Recognizing a flat sheet on a cohesin domain

A flat protein surface offers a binder no deep pocket to fill. The site on this cohesin domain-containing protein, from unclassified Candidatus Aminicenantes, was a stretch of β-sheet rich in glycine, alanine and serine, bordered by charged residues. The chemical problem was to cover its exposed backbone while satisfying the polar groups around it. All structures and binding outcomes described here were computed, and none was measured.

The target sequence was: MASTSPAPPGISATFNPASAGTDAAVSFIIAVSANSKEIRSFGGEVAFDARMFVFQGVAKGSLTGSWALVDANESSPGTVRLGGSAGGSAAVAVNSSGTLIEIRFKVSGGDYGNGQQSRVCLAQLTDDLTQFASGEACAGFTLRK

The starting design, a 63-residue minibinder, was: MPKTIEVYFPETGETKTLEILKVKEIIKNFFRYELKDGDEYRKVHIYKKDGKNIALNSEEVKL

Predicted complex (target, then binder):
């Protein structure tokens, strides 16, 4: 049953899967909920351990499928900048729920052993993501060997 | 001497040369510009492709 009380605006991250072995494809997925303002454009940076992950690419989320631009690039090892713009398409409406962007990684694992944890955070939020008071969205990943 | 940028606005088909007040790179080839258009200030998200500056989003702002 969905809650009947207003939920606070939220930005969150998940790994899918949250645990995997070397050479596996995993996604770091950014979701929003209950946003108090439209989202027509956004930006941010994802910091990750470049020994654990290799950046592979990006995909649009459920809320941004028709957007003119949803993209990301690795600006330096372990830092991916991401951004989006609706262009002529519909903005993410107030009080929406869904995903904005998927950052795709390949697990390298480096010299880490089984069970090594790695926390990845989206931060440095810009444009319409500044409405989210947390200022960040983080998720943990666990290496399996 | 003010710096300017030539911007193409797909919604109107118009190309305008506007004074640059601020610029921030969001990702490679995608920038947020704050531009002066006469007496108005605009925030324009510009995608740079094939030597062109394409406005993907534009809104009037108060600076």
């Amino acid at each position: 049953m969905a809650s009947t009380s207003p939920a606070p605006p939220g930005i969150s991250a998940t790994f899918n899967p949250a645990s995997a072995g070397t050479d596996a494809a995993v996604s770091f997925i950014i979701a929003v909920s209950a946003n108090s303002k439209e989202i027509r454009s956004f930006g941010g940076e994802v910091a990750f351990d470049a020994r654990m992950f290799v950046f592979q690419g990006v995909a649009k989320g459920s809320l941004t499928g028709s957007w003119a631009l949803v993209d990301a690039n690795e600006s330096s090892p372990g830092t991916v900048r991401l951004g989006g713009s609706a262009g002529g398409s519909a903005a993410v409406a107030v009080n929406s729920s869904g995903t904005l962007i998927e950052i795709r990684f390949k697990v390298s694992g480096g010299d880490y052993g089984n069970g090594q944890q790695s926390r990845v955070c989206l931060a440095q939020l810009t444009d319409d993501l500044t409405q989210f008071a947390s200022g960040e969205a983080c998720a943990g990943f666990t290496l399996r060997k | 001497m003010p710096k300017t940028i030539e911007v193409y606005f797909p919604e109107t088909g118009e190309t305008k040369t506007l004074e640059i007040l601020k610029v921030k790179e969001i990702i490679k080839n995608f920038f947020r510009y704050e531009l002066k258009d006469g007496d108005e200030y605009r925030k324009v998200h510009i995608y740079k492709k094939d030597g062109k500056n394409i406005a993907l989003n534009s809104e009037e702002v108060k600076l």

Each step altered the working design, the best one obtained up to that point.

In the first step, Phe30Tyr + Tyr47Ile was set against the starting design, and its predicted binding was superior. On the binder's third strand, the ring at position 30 still lay over target Leu69, Gly84 and Ser85, and now hydrogen-bonded to the Gly84 backbone. On the fourth strand, Ile47 only grazed target Leu69, where tyrosine had packed. Neither substitution could be credited separately, and both were kept.

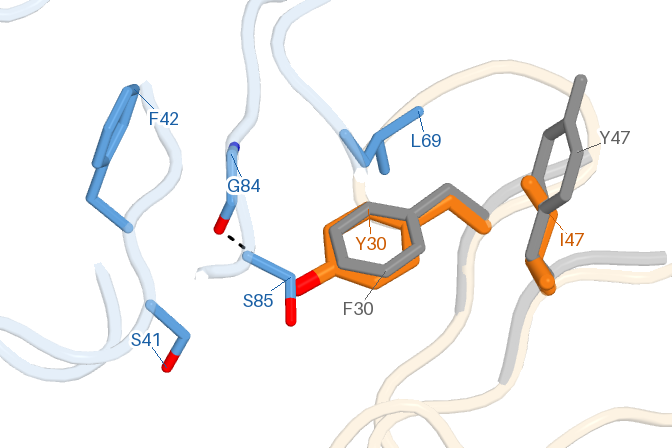
Phe30Tyr + Tyr47Ile near target Leu69, Gly84 and Ser85, with old side chains in gray, new ones in orange and target residues in blue. Only one of the repeated predictions is pictured each time, with dashes for its possible hydrogen bonds; only those that persist from model to model count as bonds in the text.

The binder bearing Lys28Met was predicted to engage the target far less tightly than the working design, and was discarded. This loop lysine had formed a backbone hydrogen bond to target Asn73; the variant had no reliable bound structure. Methionine could offer the same backbone, so that contact did not explain the loss.

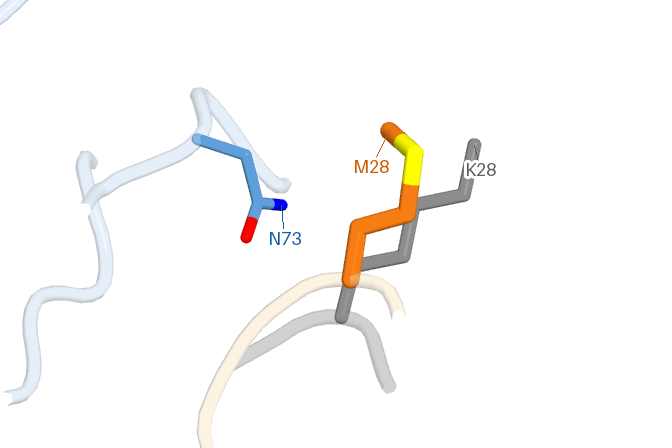
Lys28Met beside target Asn73.

With Ile27Met in place, modelled binding became much tighter. On the second strand, isoleucine had rested against target Asp71, Arg81 and Leu82. Methionine kept those partners and reached Ala72, while binder Lys28 settled against target Asn73 and binder Tyr30 against target Gly83. A longer, unbranched side chain probably followed the shallow surface more closely. This became the working design.

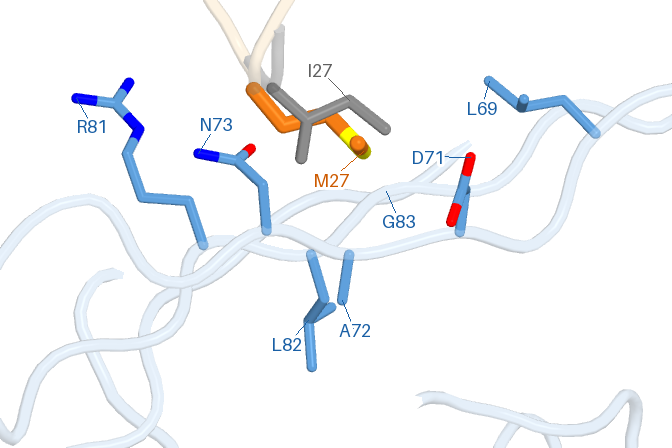
Ile27Met among target Asp71, Ala72, Arg81 and Leu82.

Ile47Leu + Asn57Glu proved superior in predicted binding and was carried forward. Leucine, like isoleucine, scarcely reached target Leu69. On the fifth strand, Asn57 had simply leaned on target Arg40, whereas glutamate added a salt bridge to it and hydrogen bonds to target Ser85 and the backbone of Ala86 and Gly87. A carboxylate suits an arginine beside backbone amides, although the paired change left its share of the gain uncertain.

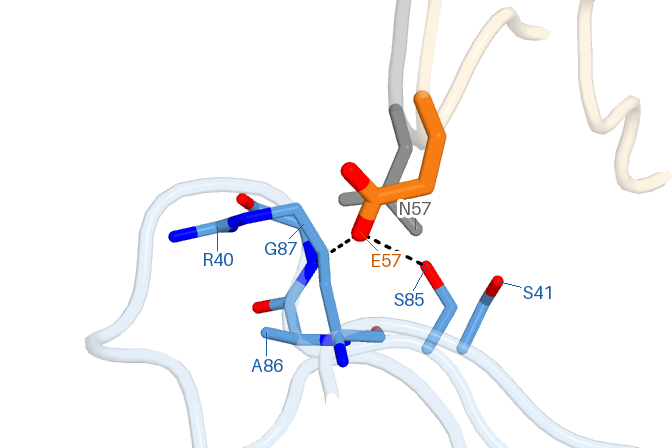
Asn57Glu with target Arg40, Ser85, Ala86 and Gly87.

The binder carrying Met27Tyr + Lys28His was expected to hold the target much less tightly, and was set aside. Tyr27 retained methionine's packing and added hydrogen bonds to target Asp71 and the Ala72 backbone. However, His28 lost the backbone bond to target Asn73, and binder Glu25 and Tyr30 lost their bonds to target Arg81 and Gly84, respectively. The new bonds may have come at the expense of the surrounding fit.

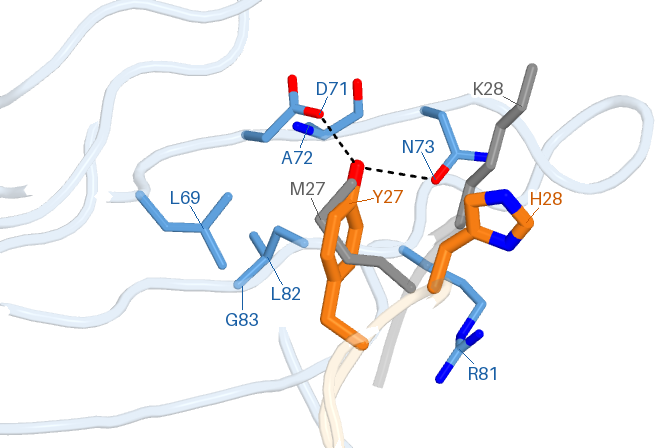
Met27Tyr + Lys28His near target Asp71, Ala72, Asn73 and Arg81.

Once Tyr30Leu + His45Glu was introduced, computed binding became far looser, with no dependable pose, and the pair was dropped. Tyr30 had covered target Leu69 and the Gly83–Ser85 stretch, while His45, on the fourth strand, had hydrogen-bonded to target Asp127. Removing the flat ring or placing an acid beside that aspartate could each have been responsible.

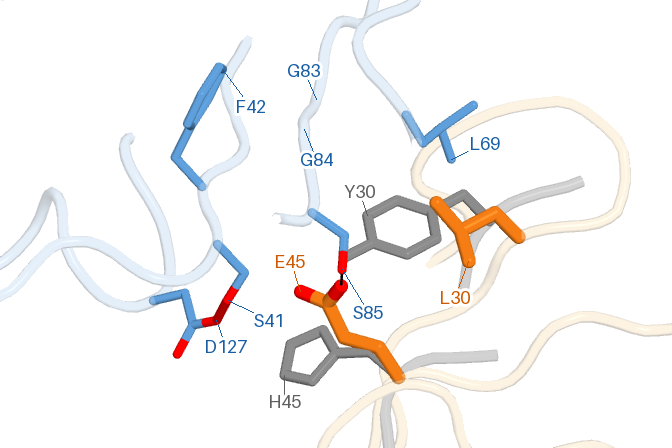
Tyr30Leu + His45Glu near target Leu69, Gly84 and Asp127.

Against the working design, Glu25Gln + Lys28Tyr was markedly inferior in predicted binding and was not kept. Tyr28 preserved lysine's contacts with target Asn73, but Gln25, on the second strand, lost glutamate's backbone bond to target Arg81. Binder Met27 also left target Ala72, and binder Tyr30 traded its bond to target Gly84 for bonds to Ser41 and Ser85, suggesting a shifted interface.

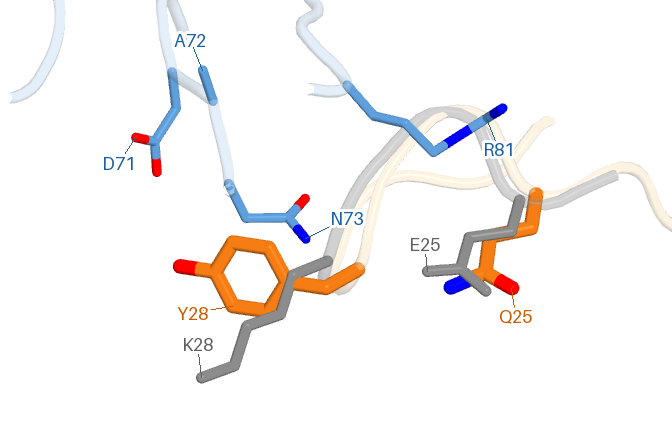
Glu25Gln + Lys28Tyr near target Asn73 and Arg81.

The binder bearing Leu56Ala + Glu57Asp was modelled as engaging far less tightly and was rejected. Leu56 had packed from the fifth strand against target Leu69 and Ser85, next to Glu57 and its bonds to target Arg40 and the Ser85–Gly87 segment. With both side chains shortened, no credible complex emerged, and this step could not apportion the loss.

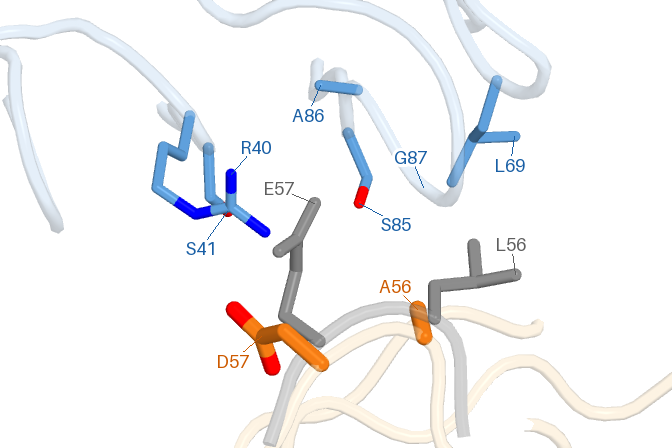
Leu56Ala + Glu57Asp near target Arg40, Leu69 and Ser85.

With Ile26Val, predicted binding loosened, so isoleucine stayed. Valine kept this second-strand position's backbone bond to target Arg81 but no longer packed against Thr126, and binder Tyr30 drew away from target Gly83 and Gly84. The extra carbon of isoleucine may have helped to seat the binder's sheet.

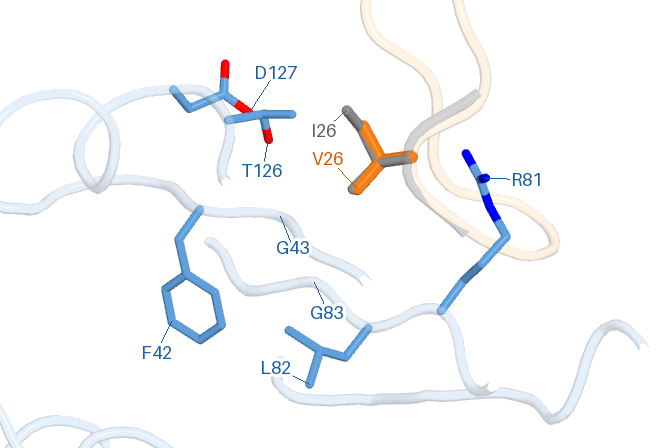
Ile26Val near target Arg81 and Thr126.

The predicted binding of Lys24Gln + Tyr30Asp was far inferior, and the working design stood. Lys24, on the second strand, had only brushed target Thr126, whereas Tyr30 had covered the middle of the site. The variant gave no trustworthy pose. Forcing a carboxylate against target Leu69 and the glycines seemed the likelier cause, though it was not tested alone.

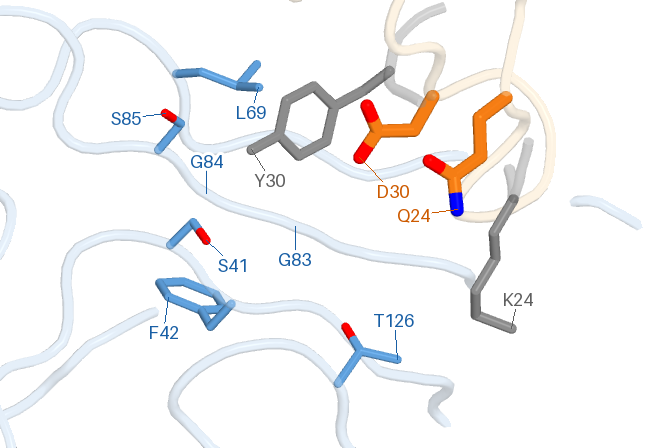
Lys24Gln + Tyr30Asp near target Leu69, Gly84 and Thr126.

The binder bearing Tyr30Phe was predicted to engage about as tightly as the working design, which was retained. Phenylalanine covered the same target residues, Leu69 and Gly83 through Ser85, without the hydrogen bond to Gly84. Binder His45 gained a bond to target Ser41, and binder Leu47 closed on target Leu69. The hydroxyl thus appeared to add little net benefit.

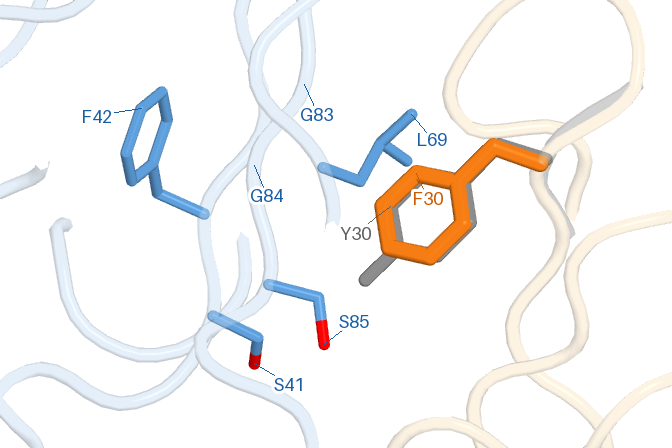
Tyr30Phe over target Leu69, Gly83, Gly84 and Ser85.

After Met27Arg, modelled binding was far looser, and methionine was kept. It had lain across target Asp71, Ala72 and Arg81 through Gly83; with arginine, the binder could not be placed with any certainty. Despite the nearby aspartate, a bulky cation was probably ill suited to a close-packed position that also bordered target Arg81.

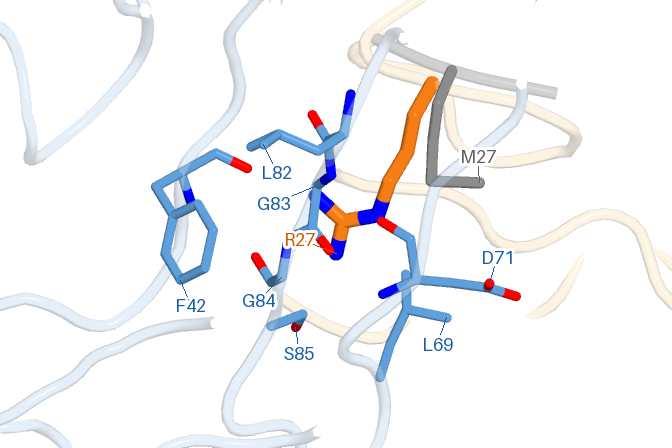
Met27Arg, laid onto the earlier design's pose, near target Asp71, Leu82 and Gly83.

Glu57Lys was greatly inferior to the working design in computed binding and was discarded. Lysine gave up the salt bridge to target Arg40 and the bonds to Ser85, Ala86 and Gly87, turning instead to target Ser41 and Asp128. Binder Tyr30 also lost its hold on target Gly83 and Gly84. The replacement salt bridge with Asp128 evidently did not compensate, which suggested that this corner preferred an acid.

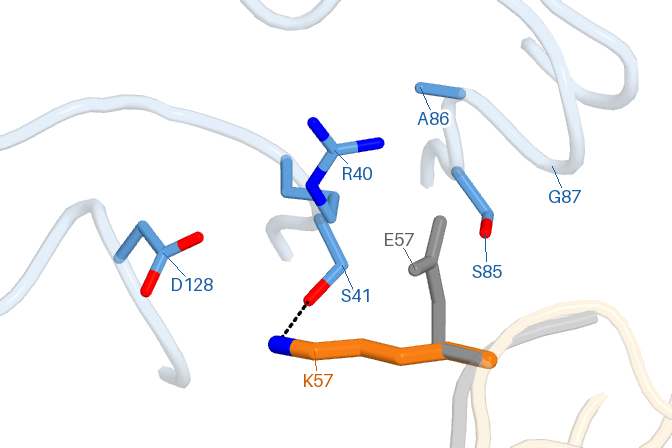
Glu57Lys with target Arg40, Ser41, Gly87 and Asp128.

The binder carrying Tyr30Phe + Glu34Tyr + His45Tyr was predicted to engage more tightly and became the working design. Tyr45 kept histidine's packing and hydrogen bond with target Asp127 and also pressed against Ser41. Phe30 covered the same patch as tyrosine, and position 34, on the third strand, made no steady contact before or after. Binder Leu47 reached target Leu69, while binder Glu57 lost its bond to target Ser85. Since Tyr30Phe alone had been neutral, the larger ring at 45 was a plausible contributor, but an indirect effect of Tyr34 remained possible.

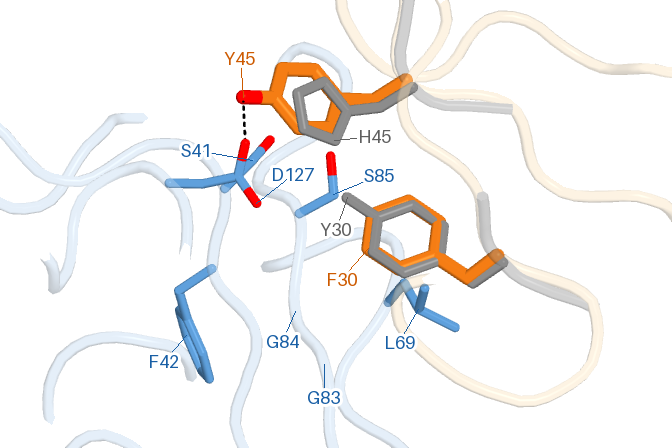
Tyr30Phe + His45Tyr near target Ser41, Leu69, Gly84 and Asp127.

With Arg32Lys + Leu56Asn, expected binding became far looser, no convincing complex formed, and neither substitution was retained. Arg32, on the third strand, had made a salt bridge to target Asp127, and Leu56 had packed against target Leu69 and Ser85. Lysine kept the charge but altered its reach, while asparagine put a polar amide in a hydrophobic contact; either could have mattered.

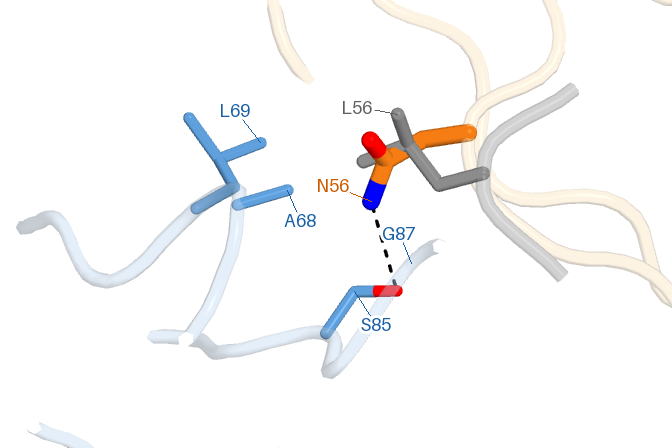
Leu56Asn near target Ala68, Leu69 and Ser85.

Tyr45Pro + Glu57Asp showed inferior predicted binding and was set aside. Proline lost tyrosine's contacts with target Ser41 and Asp127, although binder Lys43 gained a salt bridge to the latter. Asp57 still paired with target Arg40 but no longer bonded to the Ala86 and Gly87 backbone, presumably being too short. Proline may also have disturbed its strand, so the cause stayed unresolved.

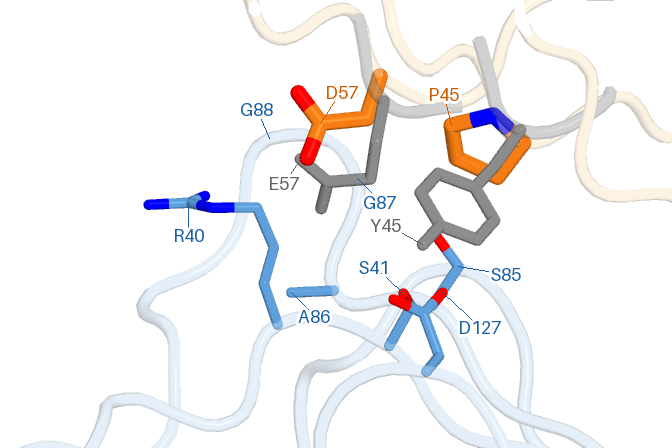
Tyr45Pro + Glu57Asp near target Arg40, Ser41, Gly87 and Asp127.

The binder bearing Leu56Ala alone was modelled as engaging much less tightly, without a reliable pose, so leucine remained. A methyl group probably could not replace leucine's packing against target Leu69 and Ser85. Loss of this hydrophobic contact could therefore have sufficed to explain both earlier paired variants involving position 56.

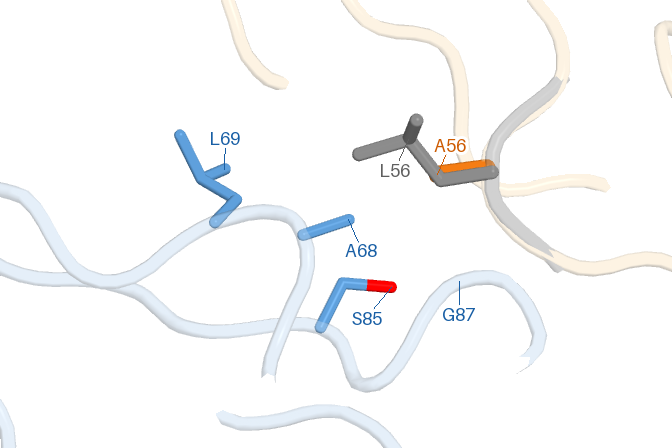
Leu56Ala, laid onto the earlier design's pose, near target Leu69 and Ser85.

Once Thr17Ile + Glu57Pro was introduced, predicted binding was far looser, no pose could be trusted, and the pair was rejected. Thr17, on the second strand, had made no lasting target contact. Proline removed the carboxylate that engaged target Arg40, Ala86 and Gly87 and constrained the backbone, making it the more likely cause, though not an isolated one.

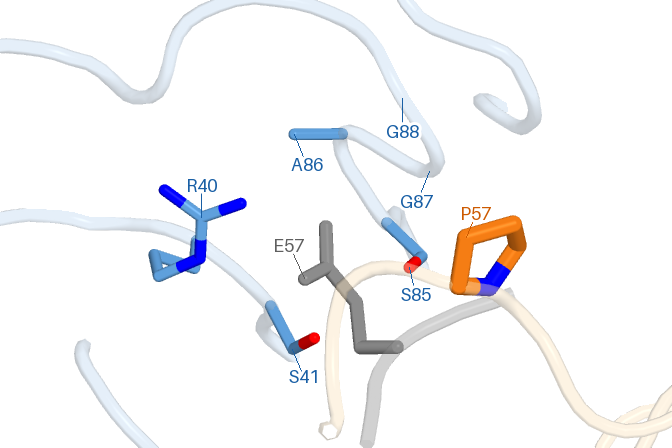
Glu57Pro near target Arg40, Ala86 and Gly87.

The best design overall came from the Tyr30Phe + Glu34Tyr + His45Tyr step. It differed from the start by Ile27Met + Glu34Tyr + His45Tyr + Tyr47Leu + Asn57Glu, and its predicted binding was far stronger, with a confidently modelled interface.

Its sequence was: MPKTIEVYFPETGETKTLEILKVKEIMKNFFRYYLKDGDEYRKVYILKKDGKNIALESEEVKL

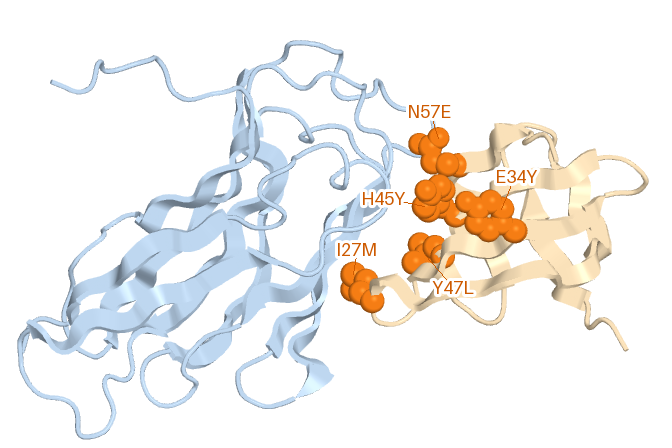
The whole final complex, with the target in pale blue, the binder in pale orange and side chains that differ from the start as orange spheres.

The predictions favored a binder that covered the target's flat center with uncharged side chains: flexible methionine at 27 across target Asp71, Ala72 and Arg81 through Gly83, phenylalanine or tyrosine at 30 over target Gly83 through Ser85, and leucine at 56 against target Leu69, supported by binder Leu47. At the rim, they favored glutamate at 57, long enough to join target Arg40 to the Ala86–Gly87 backbone. Binder Arg32 and Tyr45 met target Asp127, though neither was tested alone. Along the binder's second strand and loop, the predictions favored keeping Ile26 and Lys28, together with the backbone bonds to target Arg81 and Asn73. They disfavored a positive charge at 27 or 57, a shortened side chain at 26 or 56, and methionine at 28. On the weaker evidence of paired substitutions, they also disfavored losing the ring at 30 or placing proline at 45 or 57.